# Fitting a nanobody to a mixed surface on shikimate kinase

How does a protein cover oily side chains when charged ones sit right beside them? Burying a hydrocarbon is usually favorable, but taking water away from a charge is costly unless a partner replaces it. This largely helical site on shikimate kinase from Microbacteriaceae poses that problem to a nanobody.

Target sequence: MSASPITEPIVFIGPMASGKSSIGRRVAKQLGVPFVDSDKVFVAEHGVIADYFTSHGEQAFRDREADVVEALLLQSRADLASGQPSVIALGGGAIVSERTRANLADAHIVLVMTTEEAVLGRSNLSSRPLLANDPGAWSRILAERLPLYKQLASATFDTSRLPKDQIANSITAWVEAGCQPDESSTRRNGHDRINA

Starting nanobody: EVQVVESGGGLVQPGGSLRLSCAASGFTFLPRIDLIAWYRQAPGNQHERVAIIMGGGSTSYPDSVKGRFTISRDNAKNTGYLQMNSLKSEDTAVYYCARISFELGSSDAYYYWGQGTQVTVSS

This is the structural model for those sequences.
């Protein structure tokens, strides 16, 4: 029996407002490992994202975002030997980059989902002005990205009906059990073999 | 239903001026999260961003139009503008307004595109 079930970096993905960073932070604490958020690392290295878009354009933003994600994955993988691999949460659009999707191929991917009803039913929409101004944007963005999320996910958890602590406990249990792809996953252990 | 609608295009002689408008329909431009940008596309070319303005008023332009084009926004009228001066034949293109919205605390952006307005610079 393995002494440590974590054999690759653990990465949280999902639509905005799903709780992926909050739950990822809780899971990291339960596992006794660091937590990092790729949007916060981007901001620390490159400044406010809207300013970066204005000055450099979308392609440059996506390239630098992919650089940040790749560096976080390399560091987390390097820290596996010390038992301290960071849990990484990605910005909701990070998986739009094909380069980032390729770099995630061997990671353990946790998809944190929610529903439009749950997002819009939260009473403080003032912290989410895009959604307050255009409630349908959440579903439209998700529809564009959902195939990519499903392609990447090792396991999927839904935050719409349970407390964050219960979801975090379930994810931690999943990690401690060896990060096995769940029944909803299209992934295999590693990559598909070309020769059967 | 949310959208942006361009107007103000047309035929103009070299050296002339046009003012394009970008009106919001079904939403309000929010200074904290909404950028307004103008793109253009001539036949056979990729989209080129020619102006962008943040809610705080900061702007950016490529060298090809810097000094000739000025972007502005009037949040009370829910409208963005592109003033194009000293127009050249190479400015001939379809011009598109884009609202680019960022959710606070996120790198997620969502684009709302207009249908475009033709600008033709010809003698």
């Amino acid at each position: 029996m393995s002494a440590s079930p974590i054999t690759e970096p653990i990465v949280f993905i999902g639509p905005m407002a799903s709780g992926k960073s909050s739950i990822g932070r809780r899971v990291a604490k339960q596992l006794g490992v660091p937590f990092v958020d790729s949007d916060k690392v981007f901001v620390a290295e490159h400044g406010v994202i809207a300013d970066y878009f204005t000055s450099h354009g979308e392609q440059a933003f996506r390239d630098r975002e992919a650089d940040v994600v790749e560096a976080l994955l390399l560091q987390s993988r390097a820290d596996l030997a010390s038992g301290q691999p960071s849990v990484i949460a990605l910005g909701g659009g990070a998986i739009v980059s094909e380069r980032t999707r390729a770099n995630l191929a061997d990671a353990h991917i946790v998809l944190v989902m929610t529903t439009e009803e749950a997002v819009l039913g939260r009473s403080n929409l003032s912290s989410r002005p895009l959604l307050a101004n255009d409630p349908g944007a959440w579903s439209r963005i998700l529809a564009e990205r959902l195939p990519l999320y499903k392609q990447l996910a090792s396991a999927t958890f839904d935050t719409s009906r349970l407390p964050k602590d219960q979801i975090a406990n379930s994810i931690t249990a999943w990690v401690e059990a060896g990060c096995q792809p769940d029944e909803s996953s299209t992934r295999r252990n590693g990559h598909d073999r070309i020769n059967a | 239903e949310v959208q942006v609608v361009e107007s103000g295009g047309g035929l103009v002689q070299p050296g002339g001026s046009l003012r394009l408008s970008c009106a919001a329909s079904g939403f309000t431009f929010l200074p904290r999260i909404d950028l307004i940008a103008w793109y253009r596309q001539a036949p056979g070319n990729q989209h080129e961003r020619v102006a962008i303005i943040m809610g705080g008023g900061s702007t950016s332009y490529p060298d090809s139009v810097k000094g000739r084009f000025t972007i502005s926004r009037d949040n009370a009228k829910n409208t963005g503008y592109l003033q194009m001066n000293s127009l050249k034949s190479e400015d001939t293109a379809v011009y598109y307004c884009a609202r680019i919205s960022f959710e606070l605390g996120s790198s997620d952006a969502y684009y709302y595109w207009g249908q475009g307005t033709q600008v033709t610079v010809s003698s």

Each candidate makes an edit to the current lead, initially the starting nanobody, and is compared with it. The edits fall in the binding loops, CDR1, CDR2 and CDR3, and numbering runs sequentially along each chain rather than by an antibody scheme. All structures and outcomes here are computed, not measured.

## CDR3 and CDR1 along target residues 129 to 133

Problem: What does S101V, in CDR3, do for the starting nanobody?

Solution: It is predicted to bind better and becomes the current lead. Serine only grazes the target's L130, whereas valine packs against it, and a nonpolar branch plausibly suits leucine better than a hydroxyl does. The gain comes even though binder I33 loses its packing with target L130, and binder Y110 with target R140.

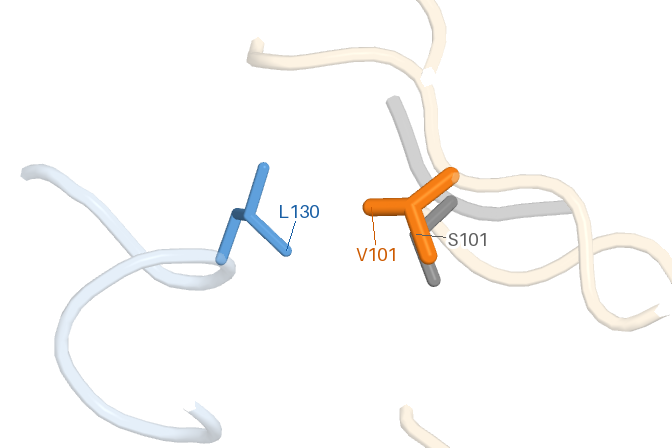
S101V beside target L130, with the old side chain in gray, the new one in orange and the target in blue. Throughout, dashed lines are the polar contacts of just the one model drawn; the text counts only contacts that most of the models share.

Problem: How does F27L, in CDR1, fare?

Solution: This candidate is far less likely to bind, by the model. Phenylalanine makes only glancing contact with target N133, yet with leucine the nanobody cannot be placed reliably. So slight a contact does not explain so large an effect.

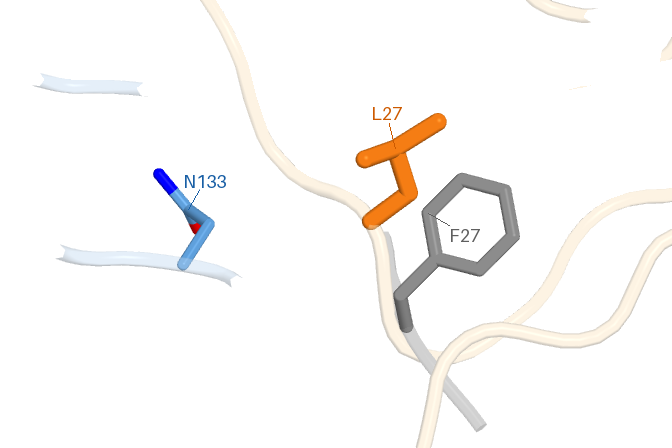
F27L, shown with target N133.

Problem: What follows from L30S, further along CDR1?

Solution: The edit is predicted to destabilize the complex. Leucine rests against target P129 and N133, while the small, polar serine finds no lasting partner. Lost packing may be the cost in this lead, despite a hydrogen bond gained between binder D108 and the backbone of target G93.

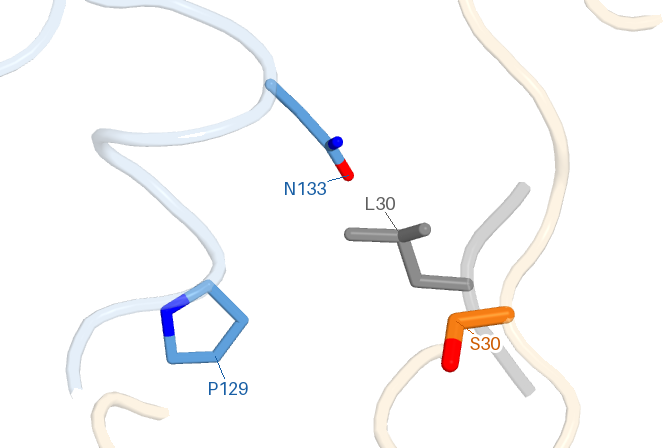
L30S with target P129 and N133.

## CDR2 and the helix around target D51

Problem: What is the effect of M54N in CDR2?

Solution: It is predicted to stabilize the complex, and joins S101V in the current lead. Methionine lies across target A50, D51 and T54; asparagine instead hydrogen-bonds to D51. An amide is probably a better neighbor for that carboxylate.

Other contacts shift too. Binder I33 and L35 gain packing with target L130 and F53 respectively, and binder D108 bonds to the backbone of target G93, while binder S60 lets go of target T54.

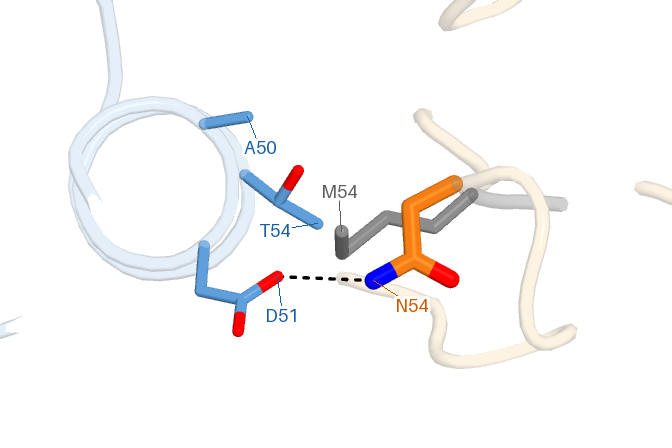
M54N among target A50, D51 and T54.

## The middle of CDR3

Problem: What happens when E103D shortens an acidic side chain?

Solution: The nanobody is predicted to bind worse. Glutamate touches target M16, R128, P129 and L130 and hydrogen-bonds to the L130 backbone. Aspartate keeps M16 and forms a salt bridge with R128, but loses P129 and L130. Reach appears to matter more than that charge pair.

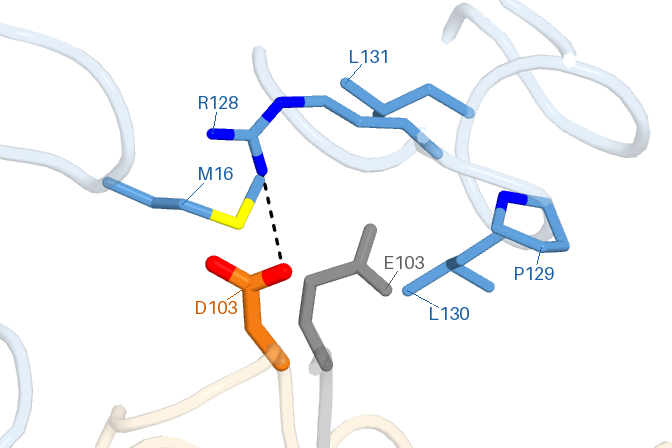
E103D with target M16, R128, P129 and L130.

Problem: How does the complex respond to A109F?

Solution: By the model, this candidate is more likely to bind, so the current lead becomes S101V+M54N+A109F. Alanine scarcely reaches target R62 and R145. Phenylalanine settles against target F53, E58, F61 and R62, probably filling a space lined by aromatic rings and the carbon stems of charged side chains. Some contacts elsewhere are traded: binder Y110 regains packing with target R140, while binder R99 loses a hydrogen bond to target N133.

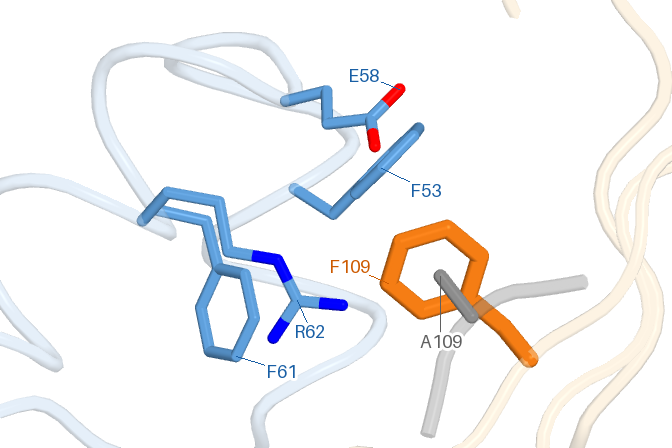
A109F amid target F53, E58, F61 and R62.

## CDR1 and the aromatic stretch of CDR3

Problem: What does F27M do in CDR1?

Solution: Predicted binding is about the same, and the lead keeps F27. In this lead the ring packs against target N133. Methionine does likewise and adds target D134, which binder V2 stops touching. A ring is apparently optional here, and flexible methionine may fit where branched leucine does not.

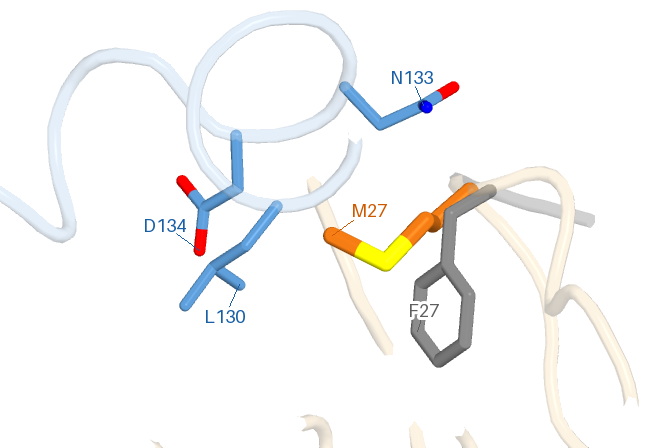
F27M near target L130, N133 and D134.

Problem: What comes of F109D in CDR3?

Solution: The edit is predicted to destabilize the complex severely. No dependable binding arrangement emerges, so aspartate's contacts are unknown. A likely cause is that it removes the ring from target F53 and F61 and brings a negative charge toward target E58.

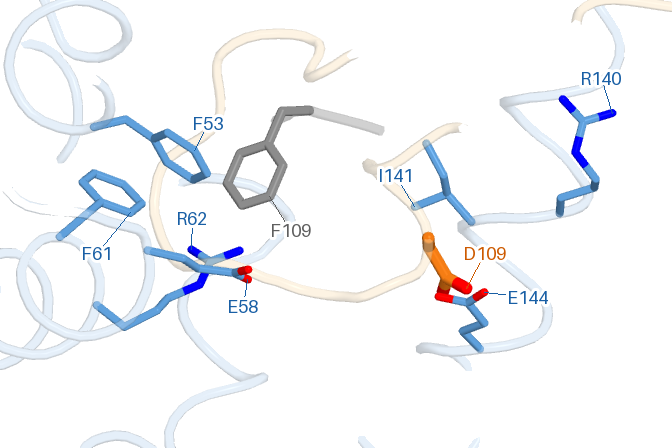
F109D laid onto the earlier design's pose, with target residues including F53, E58, F61 and R62.

Problem: How does L30S fare in a lead that now carries M54N+A109F?

Solution: This time the candidate is about as likely to bind, by the model, and L30 stays. Serine again gives up leucine's packing with target P129 and N133. The contacts do not explain why the same loss now matters less, but an edit's effect can depend on the surrounding sequence.

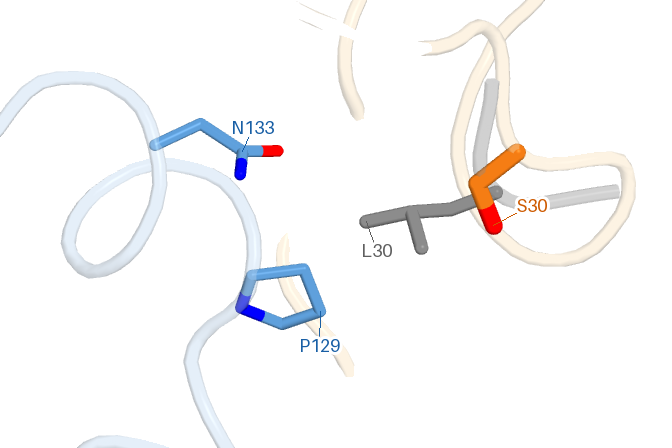
L30S alongside target P129 and N133.

Problem: What about F109E, with its longer acidic side chain?

Solution: It is predicted to bind far worse than the current lead. Glutamate forms a salt bridge with target R62, and its backbone hydrogen-bonds to target R145, but its charge sits close to target E58. Repulsion and the loss of the ring's packing probably outweigh the new polar contacts.

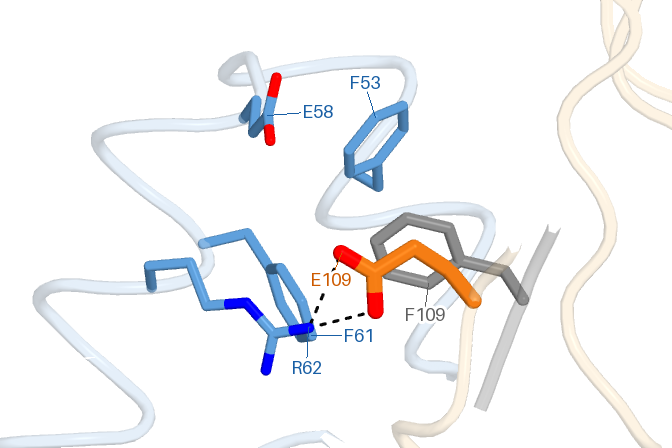
F109E with target F53, E58, F61 and R62.

Problem: What does Y112M change at the end of CDR3?

Solution: Binding becomes less likely, by the model. Tyrosine lies against target L130 and D134 and hydrogen-bonds to D134; methionine, with no hydroxyl, merely brushes D134. Binder V2, F27 and L30 also lose contacts, which suggests that the tyrosine helps seat this side of the nanobody.

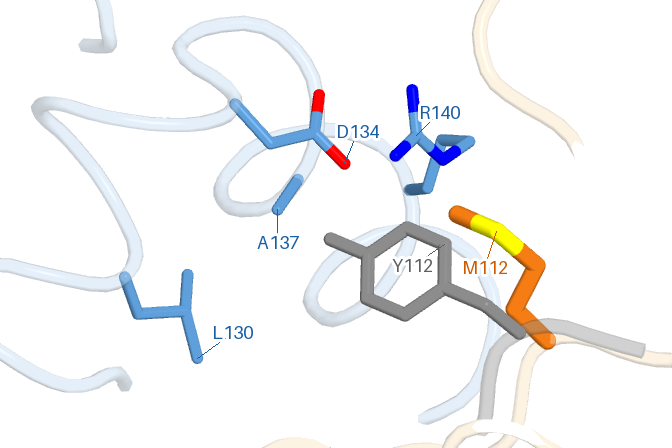
Y112M near target L130, D134, A137 and R140.

## Around target P129 and F53

Problem: Does moving a side-chain branch with I33L, in CDR1, matter?

Solution: The predicted stability of the complex hardly changes, and I33 stays. Both isomers pack against target P129, so the exact branching seems unimportant.

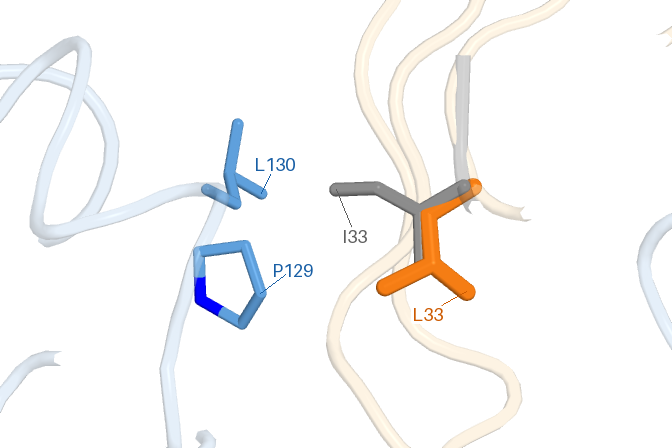
I33L beside target P129 and L130.

Problem: What is the result of F102P in CDR3?

Solution: The candidate is predicted to bind far worse. Phenylalanine covers target I49, A50 and F53, while proline reaches only A50. Binder E103 also loses its hold on target L130, so proline's constrained backbone may reshape the loop as well.

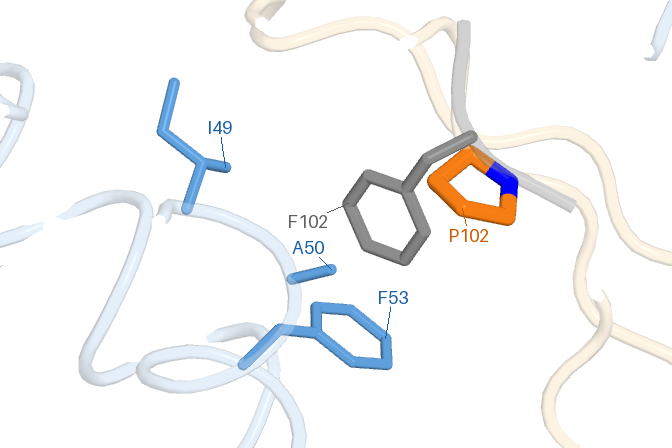
F102P with target I49, A50 and F53.

Problem: And F102W, which enlarges the ring?

Solution: It is predicted to destabilize the complex greatly. Despite its size, tryptophan keeps target A50 but loses I49 and F53, and binder L104 comes away from target P129. The larger ring probably cannot sit where phenylalanine does.

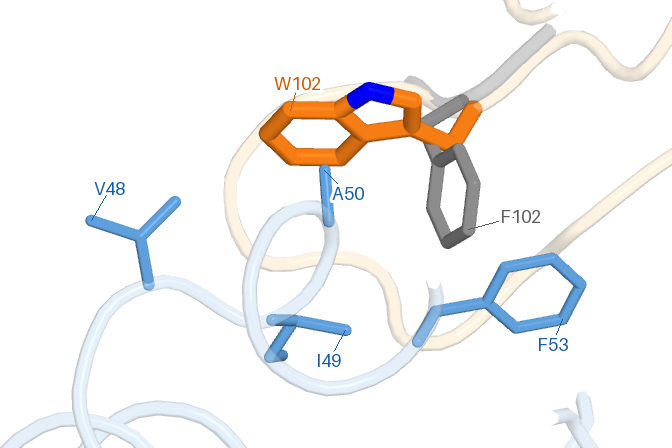
F102W near target V48, I49, A50 and F53.

Problem: How does Y111R, a positive charge in CDR3, compare?

Solution: It is predicted to bind about equally well, and the lead retains Y111. Tyrosine packs against target F53 and E58 and hydrogen-bonds to E58. Arginine substitutes a salt bridge to E58, while binder F109 loses packing with target E58, F61 and R62. The gain and the losses may roughly cancel.

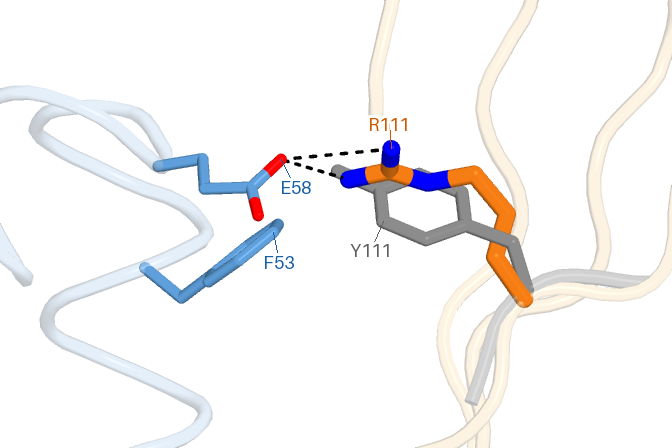
Y111R with target F53 and E58.

Problem: What does trimming a carbon with I33V do in CDR1?

Solution: By the model, the likelihood of binding is essentially unchanged, and the edit is not carried forward. Valine still meets target P129, although binder L30 no longer does. As with leucine, a modest aliphatic side chain seems sufficient.

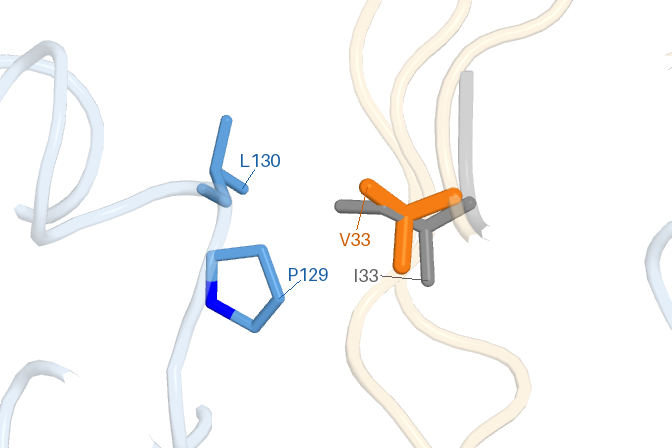
I33V next to target P129 and L130.

Problem: Where does Y111N leave the nanobody?

Solution: It is predicted to bind worse. Asparagine hardly reaches target E58 and gives up target F53, and binder F109 loses packing with target F61 and R62. Unlike arginine, it seems too short to offer a compensating bond to E58.

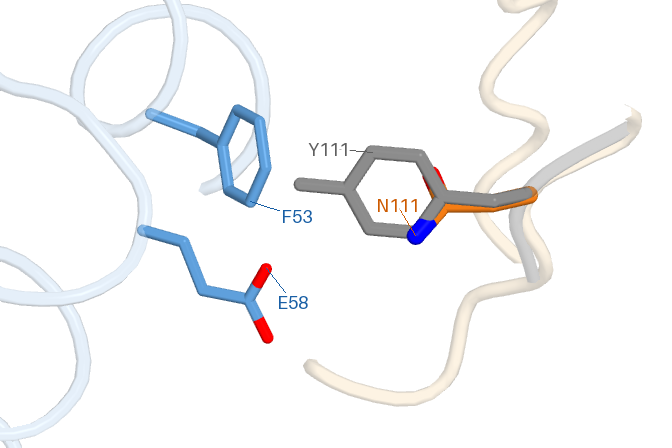
Y111N beside target F53 and E58.

Problem: What happens with F102L, an aliphatic side chain in place of the ring?

Solution: This candidate is far less likely to bind, by the model. Leucine keeps target I49 and A50 but misses F53. Hydrogen bonds also disappear between binder E103 and target L130, and between the side chain of binder S107 and target D39. Every replacement tried at 102 loses F53, suggesting that this ring-to-ring contact helps anchor CDR3.

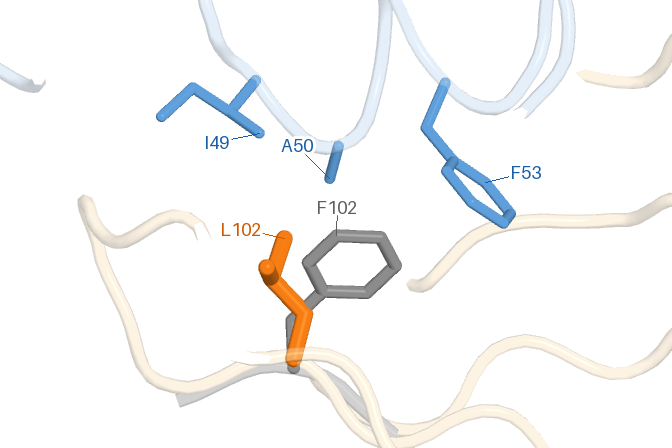
F102L with target I49, A50 and F53.

## The whole interface

The best design in the series is S101V+M54N+A109F. It is predicted to bind far better than the start, and its interface is modelled with confidence.

Final nanobody: EVQVVESGGGLVQPGGSLRLSCAASGFTFLPRIDLIAWYRQAPGNQHERVAIINGGGSTSYPDSVKGRFTISRDNAKNTGYLQMNSLKSEDTAVYYCARIVFELGSSDFYYYWGQGTQVTVSS

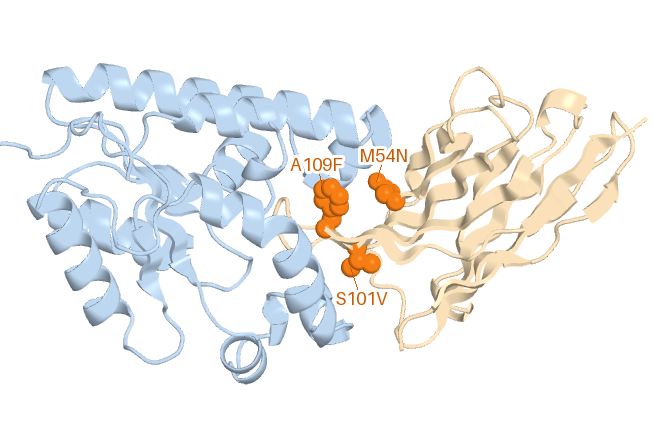
The final complex, with the target in pale blue, the binder in pale orange and the side chains that differ from the start as orange spheres.

The predictions favor an interface carried mainly by CDR3, with phenylalanines at binder positions 102 and 109 both meeting target F53. They also favor a small hydrophobe at 101 against target L130, and polar groups with suitable reach: asparagine at 54 for target D51, glutamate at 103 for the target's L130 backbone, and tyrosine at 112 for target D134.

There is more freedom at binder position 111, where tyrosine or arginine can engage target E58, and at 33, which accepts isoleucine, leucine or valine. Position 27 takes phenylalanine or methionine, and leucine is the safer choice at 30.

The predictions argue against acids at 109, leucine at 27, shortening to aspartate at 103 or asparagine at 111, and methionine at 112. At 102 they disfavor proline, tryptophan and leucine alike, so this patch appears to want a particular shape as well as a nonpolar surface.